# Mutations in a minibinder against a molybdopterin synthase subunit

The target is the molybdopterin synthase sulfur carrier subunit from Actinomycetes.

Target sequence: MAGSQLTVRYFAAARAAAGTGEETVEATGSVDELVDVLVAVHGERLAHVLKVASFLVDGTAWHDHQAPLPAGVTVDVLPPFAGG

Starting binder sequence: GEEEKIEALQAVLSEDGDLREQYRRLISEFLPGHVEEYMEVEERLKTKRQKLEFLMIILGEEAGEPPFQPVKKRLEELIAEAEKEEAAAQ

All structures and outcomes here come from computed predictions of the interface, not from measurements.

## Alanine in place of Tyr23, lysine in place of Gln50, aspartate in place of Leu78

In the starting binder, Gln50 hydrogen-bonds to the target's Asp58 backbone and Thr60 and rests on its Gly59. Binder Tyr23 and Leu78 make no lasting contact. This mutant is predicted to be a worse binder, so the starting design remains the current lead.

Lys50 loses only the bond to target Thr60, and binder Arg44 gains a salt bridge to target Asp76. The lost bond may matter, or removing two large hydrophobic side chains may loosen the binder's fold.

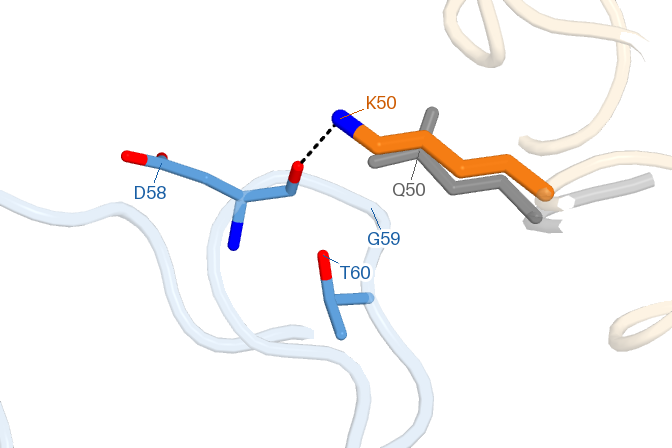
Lysine (orange) in place of Gln50 (gray), with target Asp58, Gly59 and Thr60 (blue). Dashes in these pictures mark polar contacts in a single prediction; the text counts only contacts that most of the models share.

## Proline in place of Glu61

Binder Glu61, in helix 4, has no stable target contact. Incorporating proline is not expected to alter affinity, and the current lead stays. Pro61 only grazes target Phe81, probably too lightly to matter.

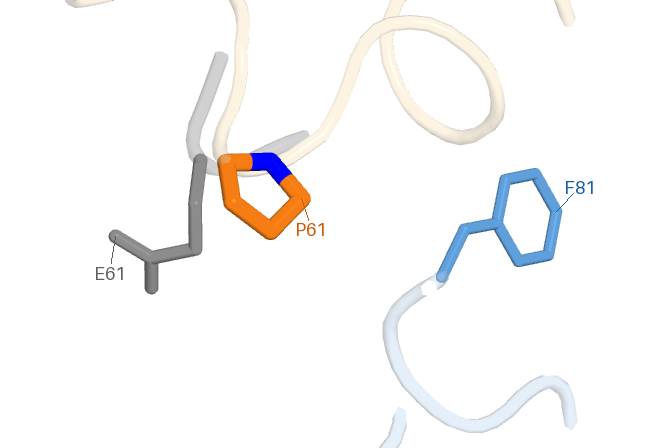
Proline in place of Glu61, with target Phe81.

## Valine in place of Glu62

Binder Glu62 lies against Gly83 in the target's C-terminal tail. Compared with the current lead, the valine mutant shows essentially no change in predicted affinity and is not kept. Val62 makes no lasting contact, suggesting that the glutamate's contact contributes little.

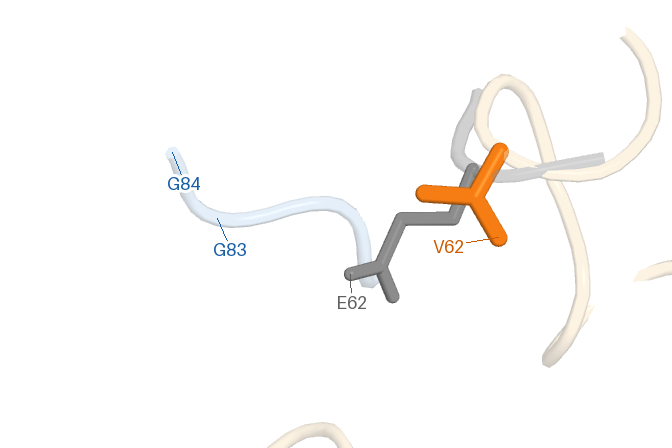
Valine in place of Glu62, with target Gly83 and Gly84.

## Arginine in place of Glu40, proline in place of Glu61, glutamine in place of Arg74

Binder Glu40, in helix 3, brushes target Arg9 and Arg15, while binder Glu61 and Arg74 have no steady partner. The modelled mutant engages the target more strongly than the current lead and replaces it.

Pro61 now sits against target Pro80, a plausible nonpolar gain, although proline alone was neutral. Arg40 brings a like charge near target Arg9, and binder Glu37 and Ile58 lose contact with target Arg15 and Phe81, respectively. The contacts do not fully explain the improvement.

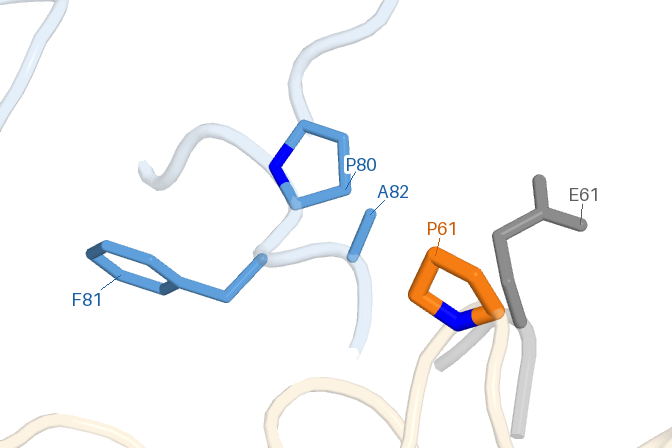
Proline in place of Glu61, with target Pro80, Phe81 and Ala82.

## Glutamate in place of Phe30, aspartate in place of Gln50, tyrosine in place of Pro61

Binder Phe30 grazes target Phe81, Gln50 bonds to the target's Asp58–Thr60 loop, and Pro61 meets target Pro80. The mutant's predicted interface is far worse than that of the current lead, which stays.

No reliable binding pose emerges. Aspartate may be too short to replace glutamine and cannot donate its hydrogen bonds, while added charge and bulk may disturb packing on the target's tail.

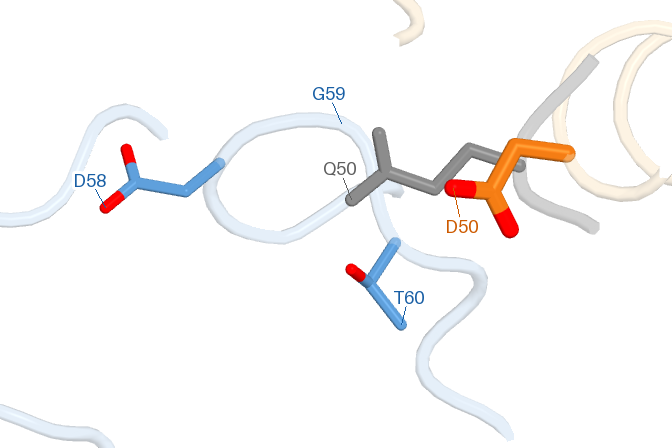
Aspartate in place of Gln50, with target Asp58, Gly59 and Thr60.

## Arginine in place of Lys5, glutamate in place of Leu19, serine in place of Leu31

Binder Lys5 skims target Gly83, Leu19 has no steady contact, and the loop residue Leu31 leans on target Phe81. Against the target, this mutant is predicted to perform far better than the current lead, and all three mutations are carried forward.

Ser31 still meets target Phe81, Arg5 brushes the target's last three residues, and Glu19 finds no partner. Binder Arg40 gains a backbone hydrogen bond to target Arg9, Arg44 bonds to target Thr74, and Ile57 reaches target Phe81. A smaller loop residue may let the helices settle closer, but no mutant isolates that effect.

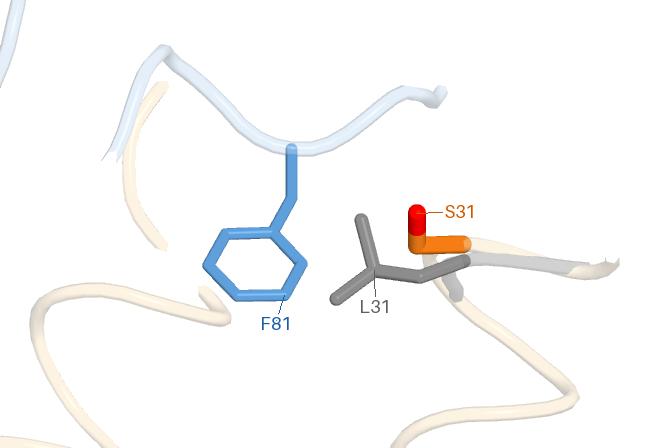
Serine in place of Leu31, with target Phe81.

## Alanine in place of Arg40, tyrosine in place of Leu45, tryptophan in place of Phe54

Binder Arg40 bonds to target Arg9, Leu45 covers target Gly59, and Phe54 rests on target Leu78. The prediction is a far worse binder than the current lead, and the mutant is dropped.

It cannot be placed on the target with confidence. Two larger aromatic side chains may overfill the interface, and shortening Arg40 may add to the cost.

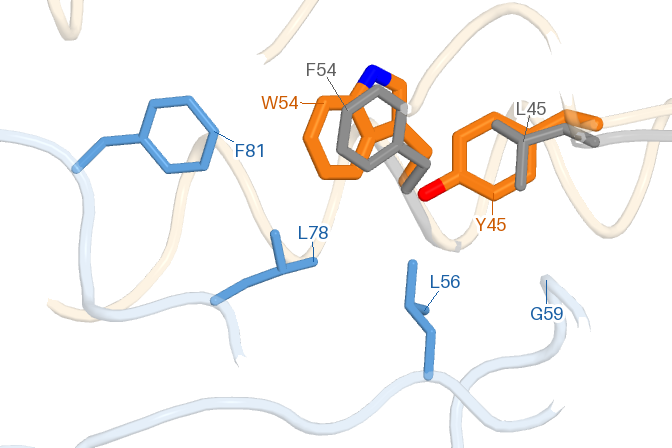
Tyrosine in place of Leu45 and tryptophan in place of Phe54, with target Leu56, Gly59, Leu78 and Phe81.

## Arginine in place of Met56

Binder Met56, in helix 4, makes no persistent target contact. Incorporating arginine is expected to leave affinity about the same, so the current lead stands. Arg56 hydrogen-bonds to target His63, but desolvating and ordering a flexible, charged side chain may cancel the benefit.

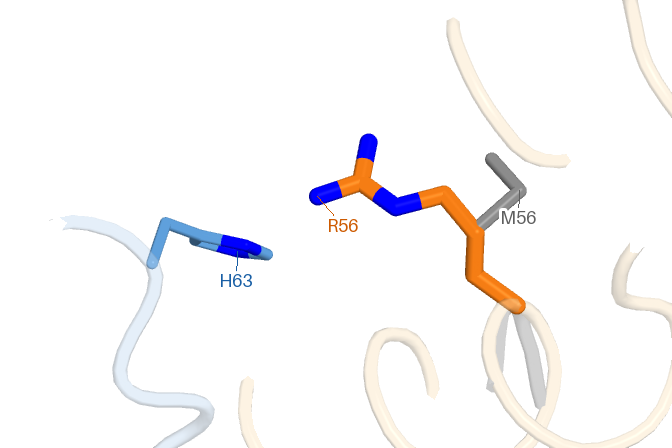
Arginine in place of Met56, with target His63.

## Glutamine in place of His34, lysine in place of Tyr38, tyrosine in place of Gln50

Binder His34 touches target Ala12, Tyr38 spans target Phe11, Ala12, Leu78 and Phe81, and Gln50 holds the target's Asp58–Thr60 loop. Compared with the current lead, the mutant shows a large loss of predicted affinity and is set aside.

Its pose is uncertain. Putting a charged lysine on a hydrophobic patch is a likely cause, though the other two mutations may contribute.

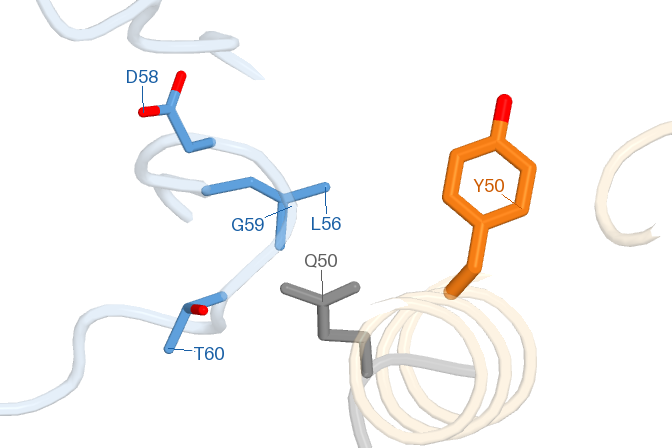
Tyrosine in place of Gln50, overlaid on the current lead's pose, with target Leu56, Asp58, Gly59 and Thr60.

## Glycine in place of Glu53, isoleucine in place of Phe54, aspartate in place of Glu62

Along binder helix 4, Glu53 touches target Ala61 and bonds to target His63, Phe54 covers target Leu78, and Glu62 skims the terminal glycines. The modelled mutant engages the target less strongly than the current lead, which is retained.

Gly53 only grazes target Ala61, Ile54 only brushes target Leu56 and Leu78, and Asp62 has no lasting contact. Binder Ile57 and Pro61 also lose packing against target Leu56 and Pro80, respectively. Smaller side chains probably leave gaps, and glycine may weaken the helix.

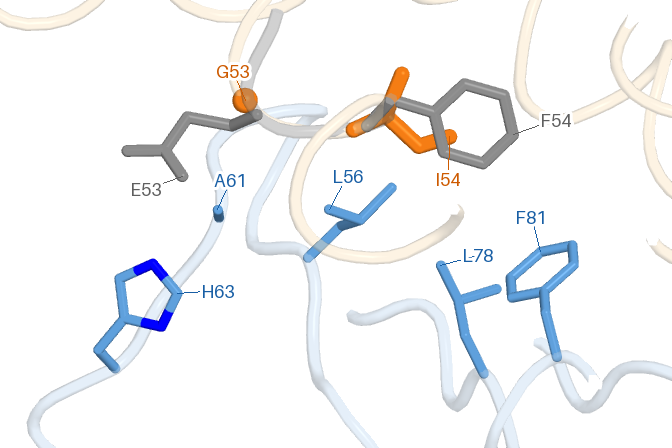
Isoleucine in place of Phe54 and glycine in place of Glu53, with target Leu56, Ala61, His63 and Leu78.

## Leucine in place of Arg5, phenylalanine in place of both His34 and Tyr38

Binder Arg5 brushes the target's tail, His34 meets target Ala12, and Tyr38 covers the hydrophobic patch. The computed interface is much worse than that of the current lead, and the mutant is discarded.

Both phenylalanines keep their predecessors' packing, while Leu5 leaves the tail. Binder Arg44 loses a salt bridge to target Asp58 and lies against target Arg9. These modest shifts do not readily explain so large a loss, though the polar groups removed may matter.

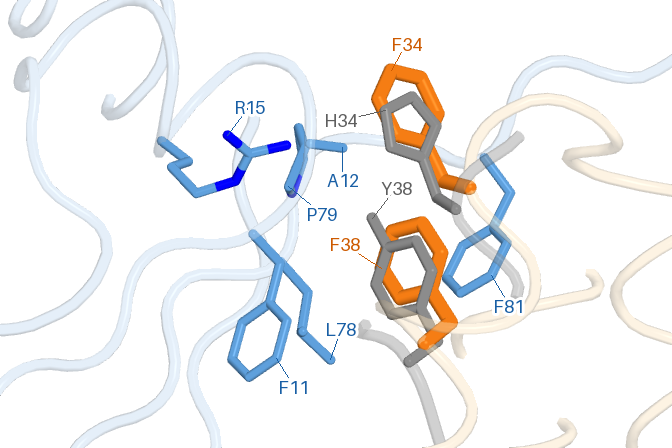
Phenylalanine in place of both Tyr38 and His34, with target Phe11, Ala12, Leu78 and Phe81.

## Valine in place of Tyr38, threonine in place of Val41, leucine in place of Pro61

Binder Tyr38 lies across the hydrophobic patch, Val41 adjoins target Phe11, and Pro61 meets target Pro80. The mutant is predicted to perform far worse than the current lead and is not kept.

No dependable pose is found. Valine probably cannot cover the surface that a tyrosine ring does, and threonine adds polarity beside target Phe11. The share due to Leu61 is unknown.

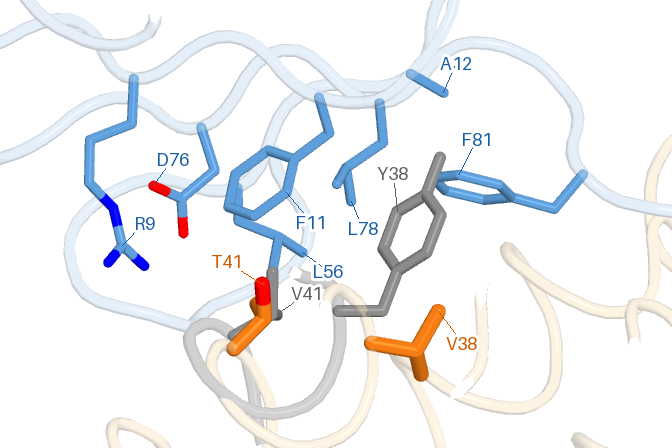
Threonine in place of Val41 and valine in place of Tyr38, with target Phe11, Ala12, Leu78 and Phe81.

## Lysine in place of Arg5, leucine in place of Glu29, glutamate in place of Pro67

Binder Arg5 lightly touches the target's tail, whereas Glu29 and Pro67 have no regular contact. The change is predicted to be neutral, and the current lead stays.

Lys5 and Leu29 graze the end of the tail, while binder Phe30 and Ile57 lose packing against target Phe81 and Leu56, respectively. The mutated positions appear peripheral enough to tolerate these substitutions.

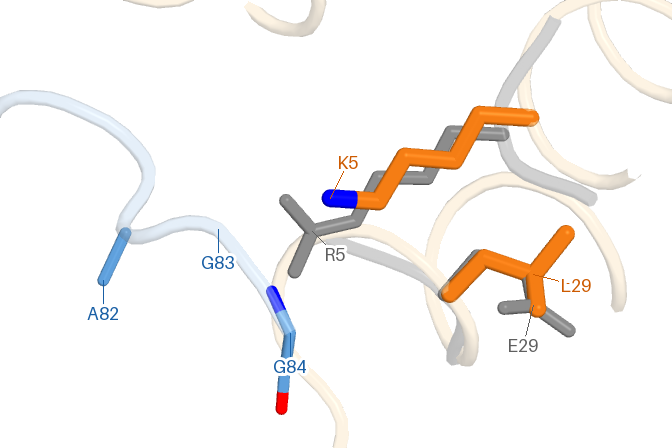
Lysine in place of Arg5 and leucine in place of Glu29, with target Ala82, Gly83 and Gly84.

## Tyrosine in place of Arg40

Binder Arg40 makes a backbone hydrogen bond to target Arg9 despite their like charges. Incorporating tyrosine is expected to reduce affinity sharply, so arginine is retained.

Tyr40 hydrogen-bonds to target Arg9 and contacts target Phe11, but binder Arg44 loses its bond to target Thr74. The rigid ring may shift helix 3, although the contacts alone do not account for the size of the loss.

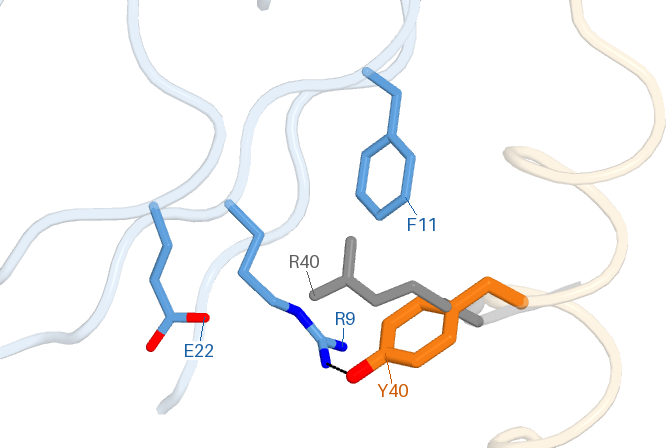
Tyrosine in place of Arg40, with target Arg9, Phe11 and Glu22.

## Valine in place of Glu62, alongside Pro61

Binder Glu62 now only skims target Gly83 and Gly84. Compared with the current lead, the valine mutant shows a gain in predicted affinity, and it takes over as the lead.

Val62 fits against target Gly83, where a compact nonpolar group may suit the exposed backbone. The same mutation was neutral in the starting design, so its benefit probably depends on the mutations adopted since.

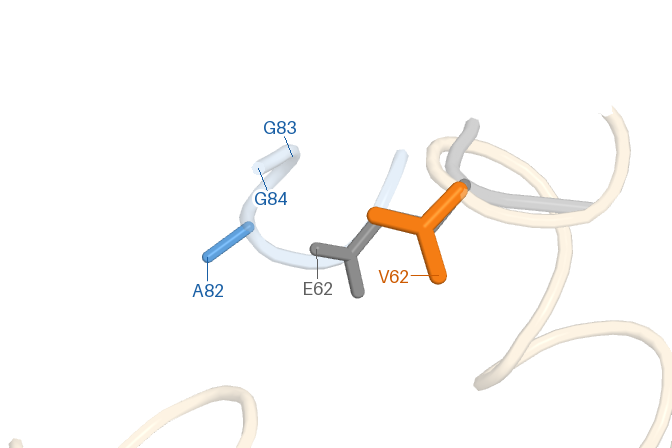
Valine in place of Glu62, with target Ala82, Gly83 and Gly84.

## Threonine in place of Glu37

Binder Glu37, in helix 3, lies along target Phe11 and hydrogen-bonds to the backbone of target Ala12. The threonine mutant is predicted to engage the target far less strongly than the current lead, which stays.

No trustworthy pose results from this single mutation. Threonine is probably too short to make the same bond, and its branched side chain is less suited to a helix.

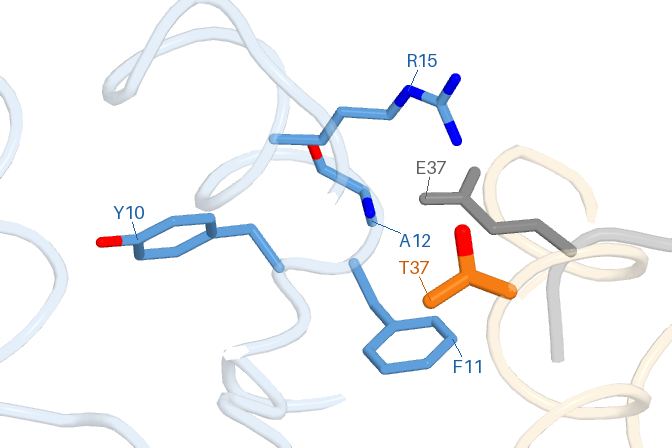
Threonine in place of Glu37, overlaid on the current lead's pose, with target Tyr10, Phe11, Ala12 and Arg15.

## Leucine in place of Phe30, histidine in place of Gln50, aspartate in place of Glu53

Binder Phe30 contacts target Phe81 and shares a backbone hydrogen bond with target Ala82. Binder Gln50 and Glu53 bond along the target's Asp58–His63 loop. The predicted interface is far worse than that of the current lead, and the mutant is dropped.

Its placement is unresolved. The substitutions are chemically mild, which suggests that side-chain reach or shape matters at one or more of these positions.

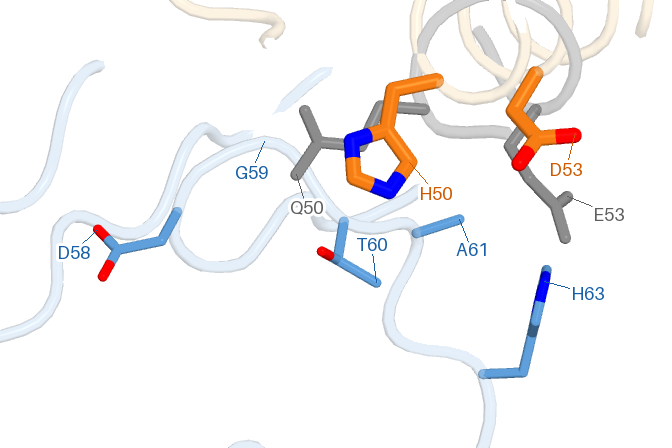
Histidine in place of Gln50 and aspartate in place of Glu53, with target Asp58, Thr60, Ala61 and His63.

## Lysine in place of Arg5

Binder Arg5, in helix 1, brushes target Ala82, Gly83 and Gly84. The lysine mutant is predicted to perform on par with the current lead, which stands. Lys5 grazes only target Gly84, and binder Phe30 loses its backbone bond to target Ala82, so neither difference appears decisive.

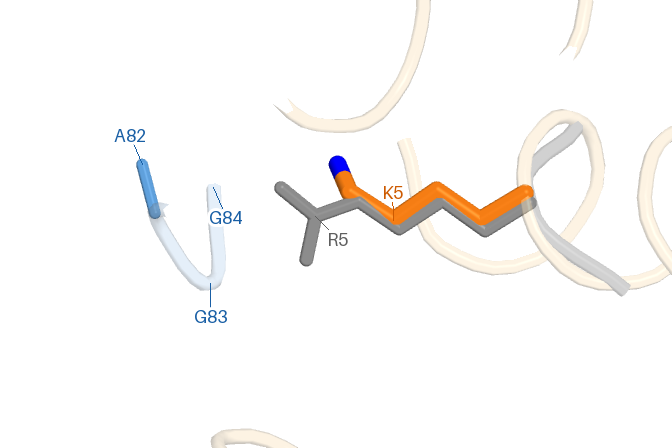
Lysine in place of Arg5, with target Ala82, Gly83 and Gly84.

## Serine in place of Leu45

Leu45, in a binder loop, rests on target Gly59. The serine mutant is predicted to be a worse binder than the current lead and is not adopted.

Ser45 makes no lasting contact, and binder Phe30 and Glu53 lose their hydrogen bonds to target Ala82 and His63, respectively. Leucine's nonpolar bulk probably helps seat the wider interface.

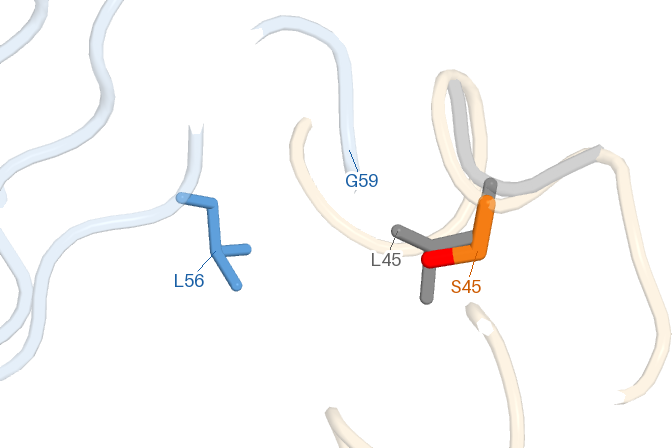
Serine in place of Leu45, with target Leu56 and Gly59.

## The final design and what the predictions favor

The best design carries Arg5, Glu19, Ser31, Arg40, Pro61, Val62 and Gln74. It is predicted to bind far better than the starting design, and its interface is modelled with confidence.

Final binder sequence: GEEERIEALQAVLSEDGDEREQYRRLISEFSPGHVEEYMRVEERLKTKRQKLEFLMIILGPVAGEPPFQPVKKQLEELIAEAEKEEAAAQ

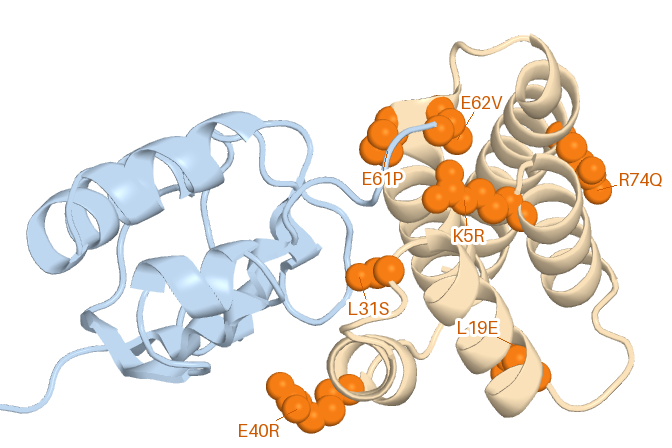
The final complex, with the target pale blue, the binder pale orange and the side chains that differ from the start as orange spheres.

The predictions favor close nonpolar packing over target Phe11, Ala12, Leu78 and Phe81, supplied by the binder's aromatic Tyr38, Phe54 and Phe30 and its aliphatic Val41, Ile57 and Ile58. Along the target's tail they favor compact binder residues: Ser31, Pro61 and Val62. Only valine's benefit is isolated, and it appears only after other mutations are in place.

Around this core, the predictions favor long polar side chains: binder Glu37 for the backbone of target Ala12, Gln50 for target Asp58 and Thr60, and Glu53 for target His63. They also favor leucine at binder position 45, against target Gly59, and arginine over tyrosine at position 40, despite the nearby positive charge.

Single mutants argue against shortening binder Glu37, placing tyrosine at 40, or making position 45 small and polar. Combined mutants suggest, less directly, leaving Tyr38, Gln50, Glu53 and Phe54 intact. Binder position 5 accepts lysine or arginine, and an extra hydrogen bond from position 56 brings no predicted gain.